Target, a CBS domain-containing protein: MTPVLTQHPAKAHAPHIRDDMTVEVALSLMAGARVDHLVLCDGDDQSTGVITLARLTVLRDAPTYTDRVRLRDVPVG

Starting binder, a 124-residue nanobody: QVQLQESGGGLVQTGGSLRLSCKASGRISSFAYIAWSRQAPGKQREFVASIFGENGKTYYSGSVKGRFTVSRDNAKETVYLQMNDLKPEDSAVYYCAAVRDLSVSISERSFGYWGRGTQVTVSS

Modelled complex:
Amino acid sequence: MTPVLTQHPAKAHAPHIRDDMTVEVALSLMAGARVDHLVLCDGDDQSTGVITLARLTVLRDAPTYTDRVRLRDVPVG
Amino acid sequence: QVQLQESGGGLVQTGGSLRLSCKASGRISSFAYIAWSRQAPGKQREFVASIFGENGKTYYSGSVKGRFTVSRDNAKETVYLQMNDLKPEDSAVYYCAAVRDLSVSISERSFGYWGRGTQVTVSS
């Protein structure tokens, strides 16, 4: 069994975030909502992927990271 | 319709301190998430700090961590941003914004325009 990335009330309903928001906002939401991922959406509110705490933490530690990086500029995996 | 009003900005010397206030016209406890952002002329708006309504969890951008503190006073319907050790790079219009609940997509519209902002100018 793979680890459950969402163990709390958001088990099937992770918060959604628009891709023009920044990585910093995404990290702040995950910290406060106690979730390890968010559903990424485009301007038409269509899901385009999932962005994880693990992925964003790696990005934040990169030497090129700035507080202005937007989610649409992060590779979605 | 709830409105947020920022105040407390001004001119301050490098190394100085200011406390910004974000006062809600309704109950501040009704928001799931409250954040401070800032925008300098010609720059993109950037995240500064946030506080969650339910658990009081805070988060700070790397550029302000250790210098700024966000807090909430539910009795006064106000969120504060205490800014210490201010630098010229902190000069900007500071905005507060709030999200009522997390069941809707979080977007710039759900944050972005709840207040008019307050100017902070840090002189060298």
């Amino acid at each position: 069994m793979t680890p459950v990335l969402t163990q709390h009330p958001a088990k099937a309903h992770a918060p959604h975030i628009r891709d023009d928001m920044t990585v910093e906002v995404a990290l702040s939401l995950m910290a406060g909502a106690r979730v390890d991922h968010l559903v990424l959406c485009d301007g038409d509110d269509q899901s385009t992927g999932v962005i994880t705490l693990a992925r964003l933490t790696v990005l934040r530690d990169a030497p090129t990271y700035t507080d202005r990086v937007r989610l649409r500029d992060v590779p979605v995996g | 319709q709830v409105q947020l009003q920022e105040s407390g900005g001004g001119l301050v010397q490098t190394g100085g301190s200011l406390r910004l206030s974000c006062k809600a016209s309704g109950r501040i406890s009704s928001f799931a998430y409250i954040a401070w952002s800032r925008q300098a002329p010609g720059k993109q708006r950037e995240f500064v700090a946030s506080i969650f309504g339910e658990n009081g969890k805070t988060y700070y951008s790397g550029s302000v961590k250790g210098r700024f503190t966000v807090s909430r006073d539910n009795a006064k319907e106000t969120v504060y941003l205490q800014m210490n050790d201010l630098k010229p790079e902190d000069s900007a219009v500071y905005y507060c914004a709030a999200v009522r609940d997390l069941s809707v997509s979080i977007s710039e519209r759900s944050f972005g325009y709840w207040g008019r902002g307050t100017q902070v100018t840090v002189s060298s």

The site comprised a helical stretch of the target from E24 to A33, a strand segment from H16 to R18, and surrounding residues. The binder's Y33 (CDR1), F47 (framework), F52 and Y59 (both CDR2) lay against the helix, while I106 (CDR3) formed backbone hydrogen bonds with the strand. Numbering is sequential along each chain and follows no antibody scheme.

All structures and effects came from structure prediction, and binding was never measured. Each trial was made from, and compared with, the best design so far, called the reference.

In the first trial, Y33G was predicted to destabilize the complex severely. The tyrosine had hydrogen-bonded to target S28 and packed against S28 and L29. Glycine has no side chain to do either, and the variant could not be placed reliably on the target.

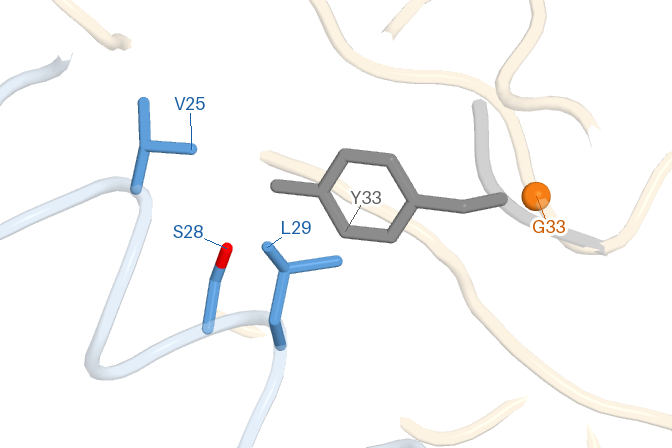
Y33G overlaid on the reference pose near target V25, S28 and L29, with the old side chain gray, the new one orange and target residues blue. Dashes in these pictures mark polar contacts in a single prediction; the text goes by what most predictions agree on, which may be fewer bonds.

Y33R was also predicted to be strongly destabilizing, and its binding mode was uncertain. Arginine is long and can donate hydrogen bonds, but a flexible, charged chain was probably a poor substitute for a flat ring against target S28 and L29.

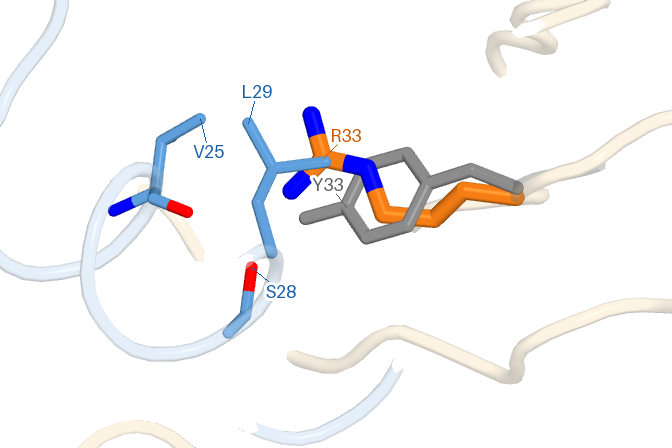
Y33R overlaid on the reference pose, with target V25, S28 and L29.

Y59F was predicted to stabilize the complex and became the reference. Removing the hydroxyl replaced a hydrogen bond to target R60 with packing against that residue, while the ring stayed on L27 and S28. The hydrogen bond may not have repaid the cost of taking the hydroxyl out of water.

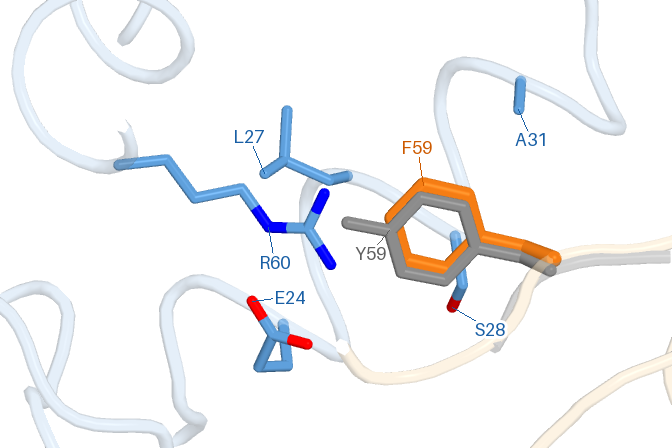
Y59F with target E24, L27, S28, A31 and R60.

Large destabilization was predicted for F59R, which yielded no dependable pose. The swap removed the ring from target L27, S28 and R60, and would have brought a positive charge near R60, where repulsion was plausible.

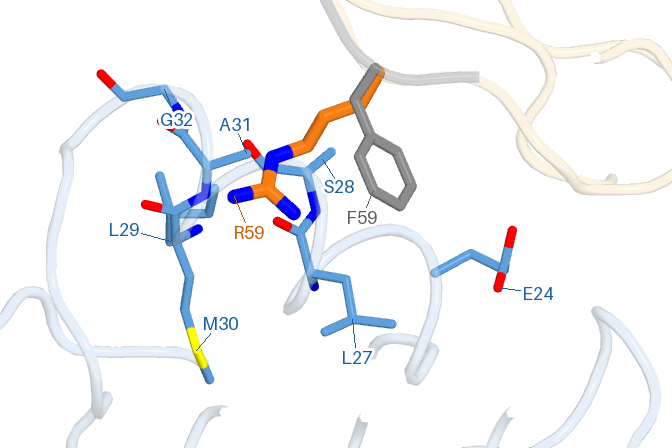
F59R overlaid on the reference pose, with target E24 and L27 through G32.

S105I, in CDR3, stabilized the predicted complex and was carried forward alongside F59. Serine had packed only against target H16, whereas isoleucine also reached I17, R18, C41 and D45. The branched, nonpolar side chain appeared to cover a surface that serine had left largely unused.

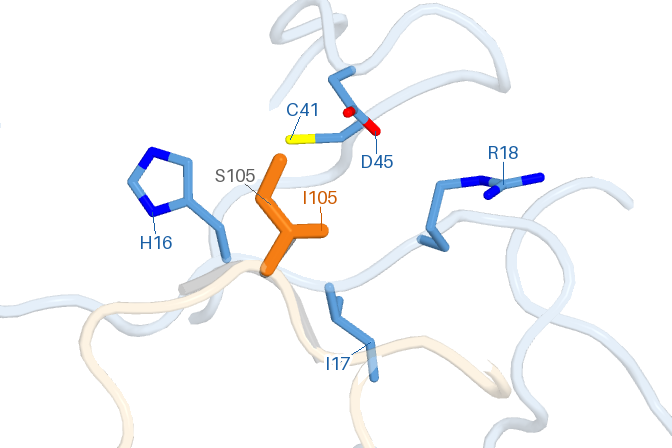
S105I with target H16, I17, R18, C41 and D45.

Two positions along, S107I was predicted to destabilize the complex. Isoleucine packed against target R18 just as serine had, so the added bulk found no new partner. Elsewhere, binder F59 gained contact with target A31 and binder S63 lost its hydrogen bond to target D67, suggesting a small shift in the pose.

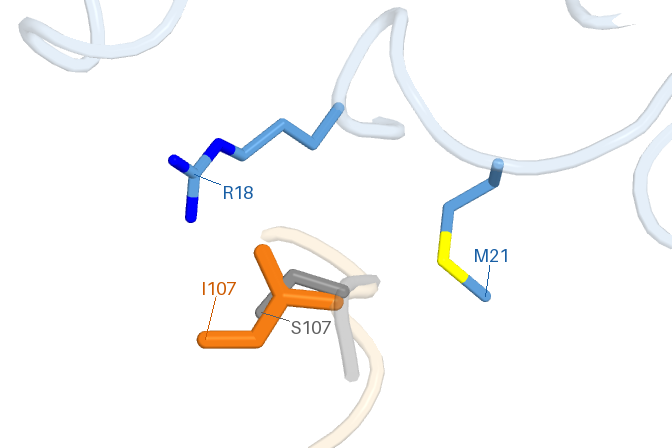
S107I with target R18 and M21.

S107A left predicted stability essentially unchanged and was not adopted. Alanine kept the contact with target R18, implying that the serine hydroxyl contributed little.

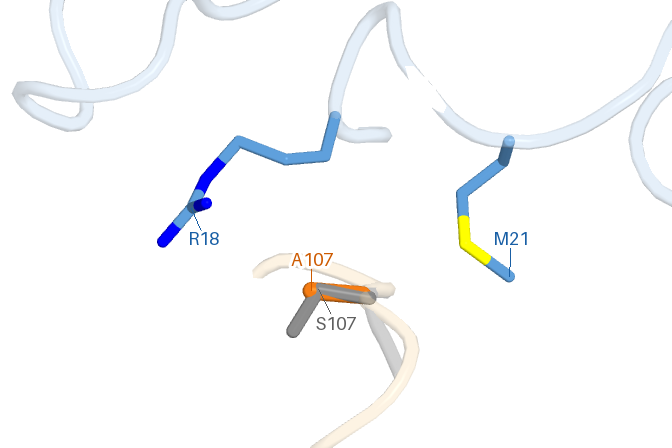
S107A with target R18 and M21.

With F59M, the modelled complex was greatly destabilized. Methionine still packed against target L27 and S28 but no longer against R60. Binder S50 gained a hydrogen bond to target S28, while binder I105 lost contact with target I17. Nonpolar character alone seemed insufficient at position 59, where the breadth and rigidity of a ring probably mattered.

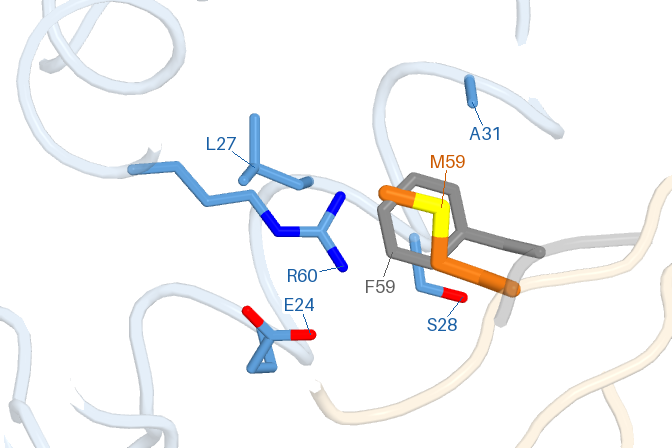
F59M with target E24, L27, S28, A31 and R60.

F59A+L102V+S107I was predicted to be heavily destabilizing and left the binder's position unresolved. It removed the ring from target L27, S28 and R60, shortened a CDR3 leucine that grazed target P15, L29 and A33, and repeated the unfavorable isoleucine beside target R18. The share due to each swap could not be determined.

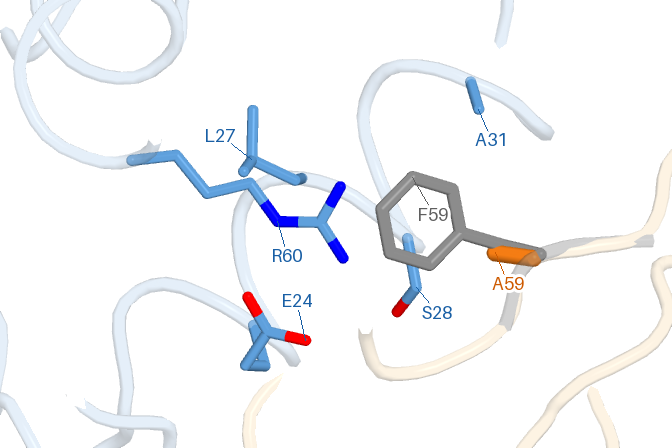
F59A overlaid on the reference pose, with target E24, L27, S28, A31 and R60.

Y33L+F59Y+I105S likewise caused a large predicted loss of stability. L33 made only marginal contact with target S28, losing the hydrogen bond and the packing on L29. The other swaps undid both earlier gains: Y59 hydrogen-bonded to target E24 and R60, and S105 hydrogen-bonded to target D45 but lost I17 and C41. The outcome therefore could not be assigned to the leucine alone.

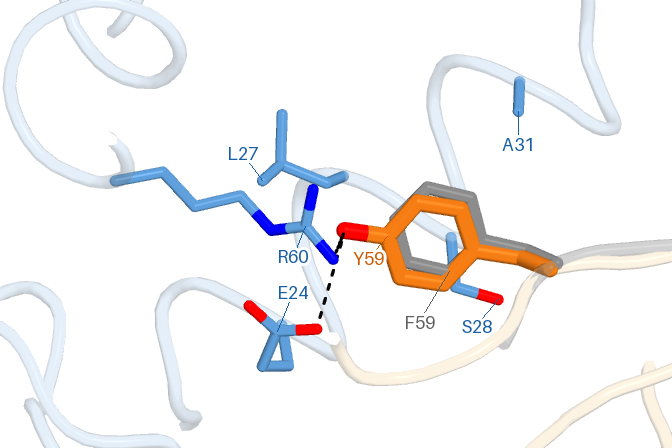
F59Y with target E24, L27, S28, A31 and R60.

Y33S was predicted to destabilize the complex sharply. Serine retained a hydroxyl but made no persistent contact with the target, and binder K57 lost its packing on target G32. The side chain was presumably too short to reach S28 and L29 as tyrosine had.

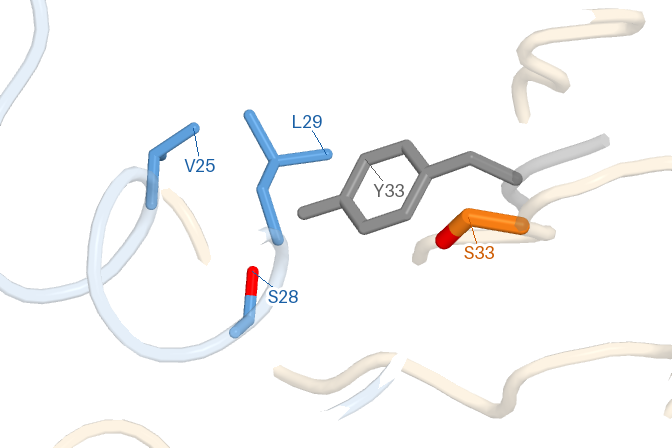
Y33S with target V25, S28 and L29.

For F52I+K57R+S107G, the prediction was again strong destabilization. F52 had covered target L29, G32 and A33, but isoleucine kept only G32. R57 traded lysine's packing on target A31 and G32 for a hydrogen bond to the G32 backbone and contact with the like-charged R34. G107 only brushed target R18 and M21. Lost packing was a plausible cause, although no swap was isolated.

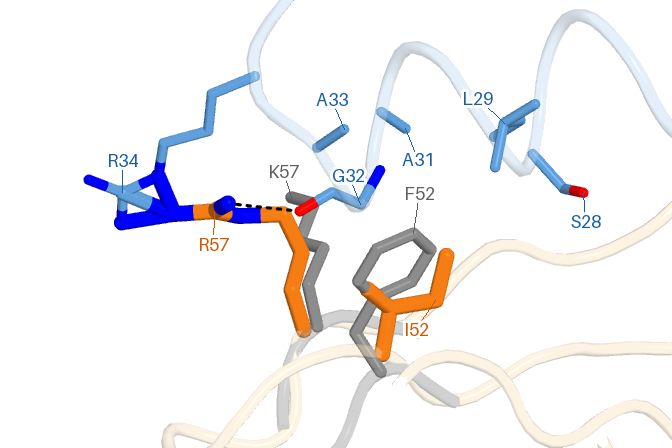
K57R and F52I with target S28, L29 and A31 through R34.

L102G greatly destabilized the modelled complex. Glycine lost the leucine's faint contacts with target P15, L29 and A33, and binder F52 picked up target L5. These changes hardly explained so large an effect. Leucine may have supported the shape of CDR3, which glycine would make more flexible.

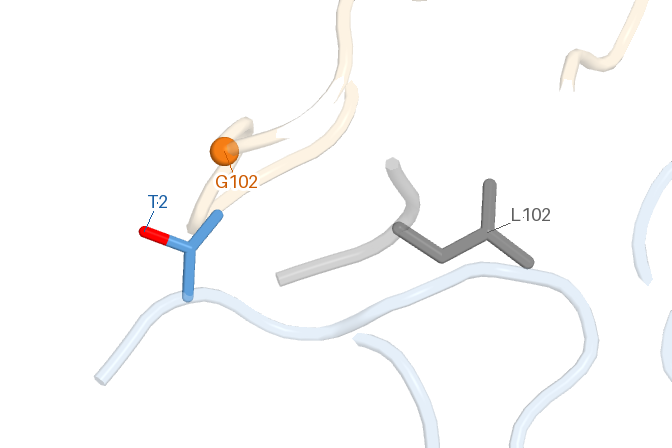
L102G with target T2, the earlier binder overlaid on the new pose.

I105V had no appreciable effect on predicted stability, and isoleucine was retained. Valine packed against the same target residues, H16, I17, R18, C41 and D45, so a slightly smaller branched side chain appeared sufficient.

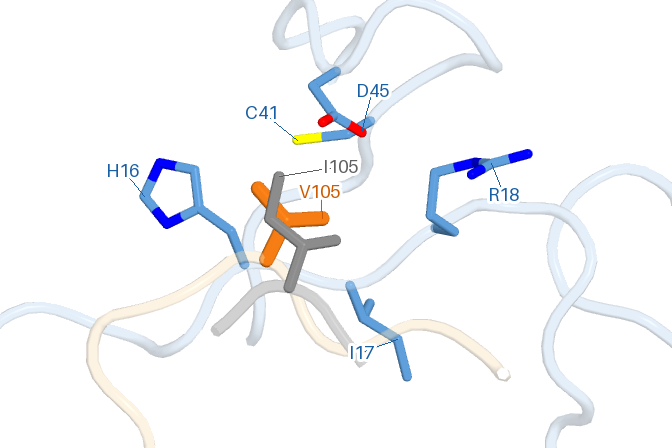
I105V with target H16, I17, R18, C41 and D45.

F31L+K57R+S107K was predicted to stabilize the complex, and all three swaps entered the reference. Binder position 31, in CDR1, made no lasting target contact before or after. R57 hydrogen-bonded to the backbone of target A31 and packed against G32 and R34. K107 kept the packing on target R18 and added a salt bridge to D45. The new polar contacts may have outweighed the like charges of R34 and R18 nearby, but no single swap could be credited.

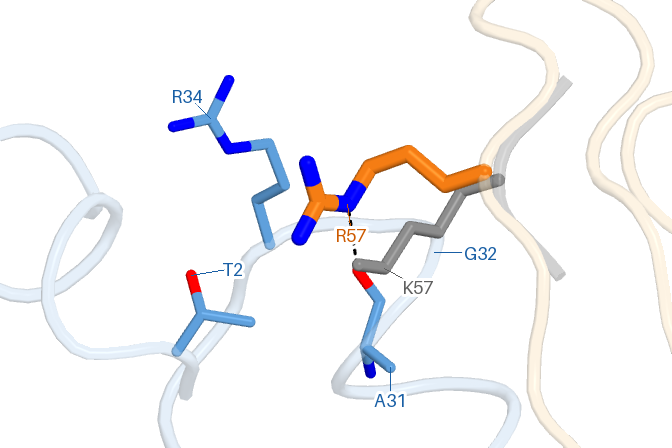
K57R with target T2, A31, G32 and R34.

Y33T was predicted to be severely destabilizing and gave no trustworthy pose. Like serine, threonine offers a hydroxyl on a short side chain, and it probably could not reproduce tyrosine's hydrogen bond to target S28 or its coverage of L29.

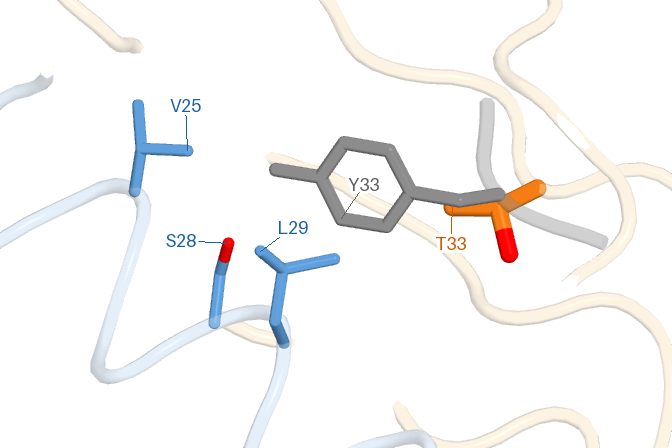
Y33T overlaid on the reference pose, with target V25, S28 and L29.

F52E brought a steep fall in predicted stability, with no well-defined binding mode. Phenylalanine had rested on target L29, G32 and A33, whose side chains offer no partner for a charge. Burying a carboxylate there would likely be costly.

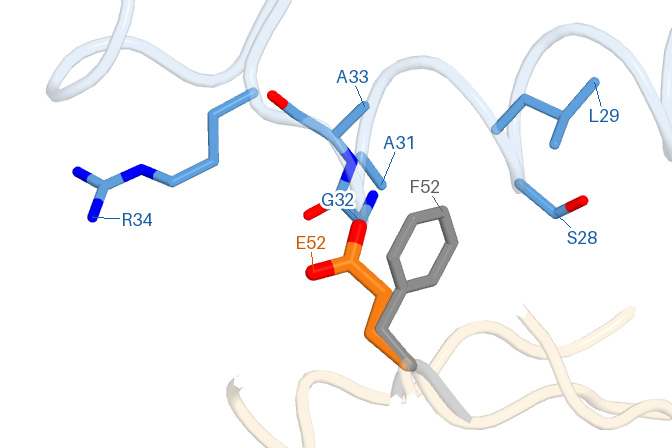
F52E overlaid on the reference pose, with target S28, L29 and A31 through R34.

F111Y, in CDR3, was predicted to destabilize the complex. Both rings packed against target M21, and the added hydroxyl formed no hydrogen bond with the target. Binder I105 regained a contact with target R18 that the reference had lost. The contacts did not explain the decline, though an unpaired hydroxyl near a nonpolar surface may have contributed.

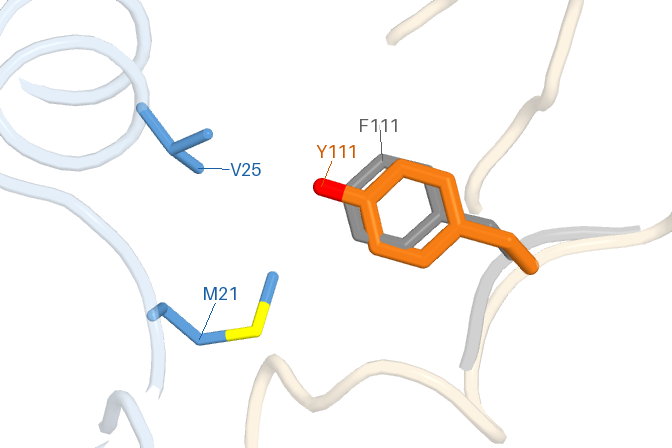
F111Y with target M21 and V25.

The best design overall carried F31L+K57R+Y59F+S105I+S107K. Its complex was predicted to be far more stable than the starting one, with moderate confidence in the modelled interface.

Final binder: QVQLQESGGGLVQTGGSLRLSCKASGRISSLAYIAWSRQAPGKQREFVASIFGENGRTFYSGSVKGRFTVSRDNAKETVYLQMNDLKPEDSAVYYCAAVRDLSVIIKERSFGYWGRGTQVTVSS

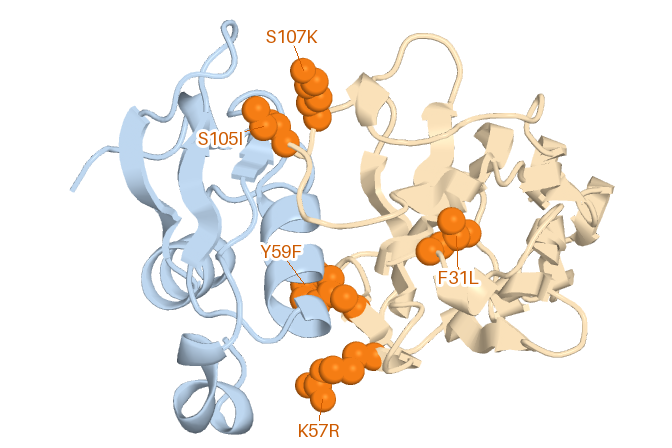
The final complex, with the target pale blue, the binder pale orange and the side chains that differ from the start shown as orange spheres.

The predictions favored aromatic side chains along the target helix: tyrosine at binder position 33 against S28 and L29, phenylalanine at 52 over L29, G32 and A33, and phenylalanine at 59 against L27, S28 and R60. In CDR3, they favored isoleucine or valine at 105 beside the target strand, leucine over glycine at 102, and phenylalanine over tyrosine at 111 against target M21. Binder R57 and K107, which reached the target's A31 backbone and D45 respectively, were favored only as a set with L31. The packing of binder F47 on the helix, the backbone pairing of I106 with the strand, and the salt bridge from binder E46 to target R68 persisted, but these positions were never varied.

The predictions argued against small or charged replacements for Y33, a charge at 52 or 59, and methionine in place of the ring at 59. They also disfavored hydroxyls on the rings at 59 and 111, and isoleucine at 107, where extra nonpolar bulk reached no additional target residue.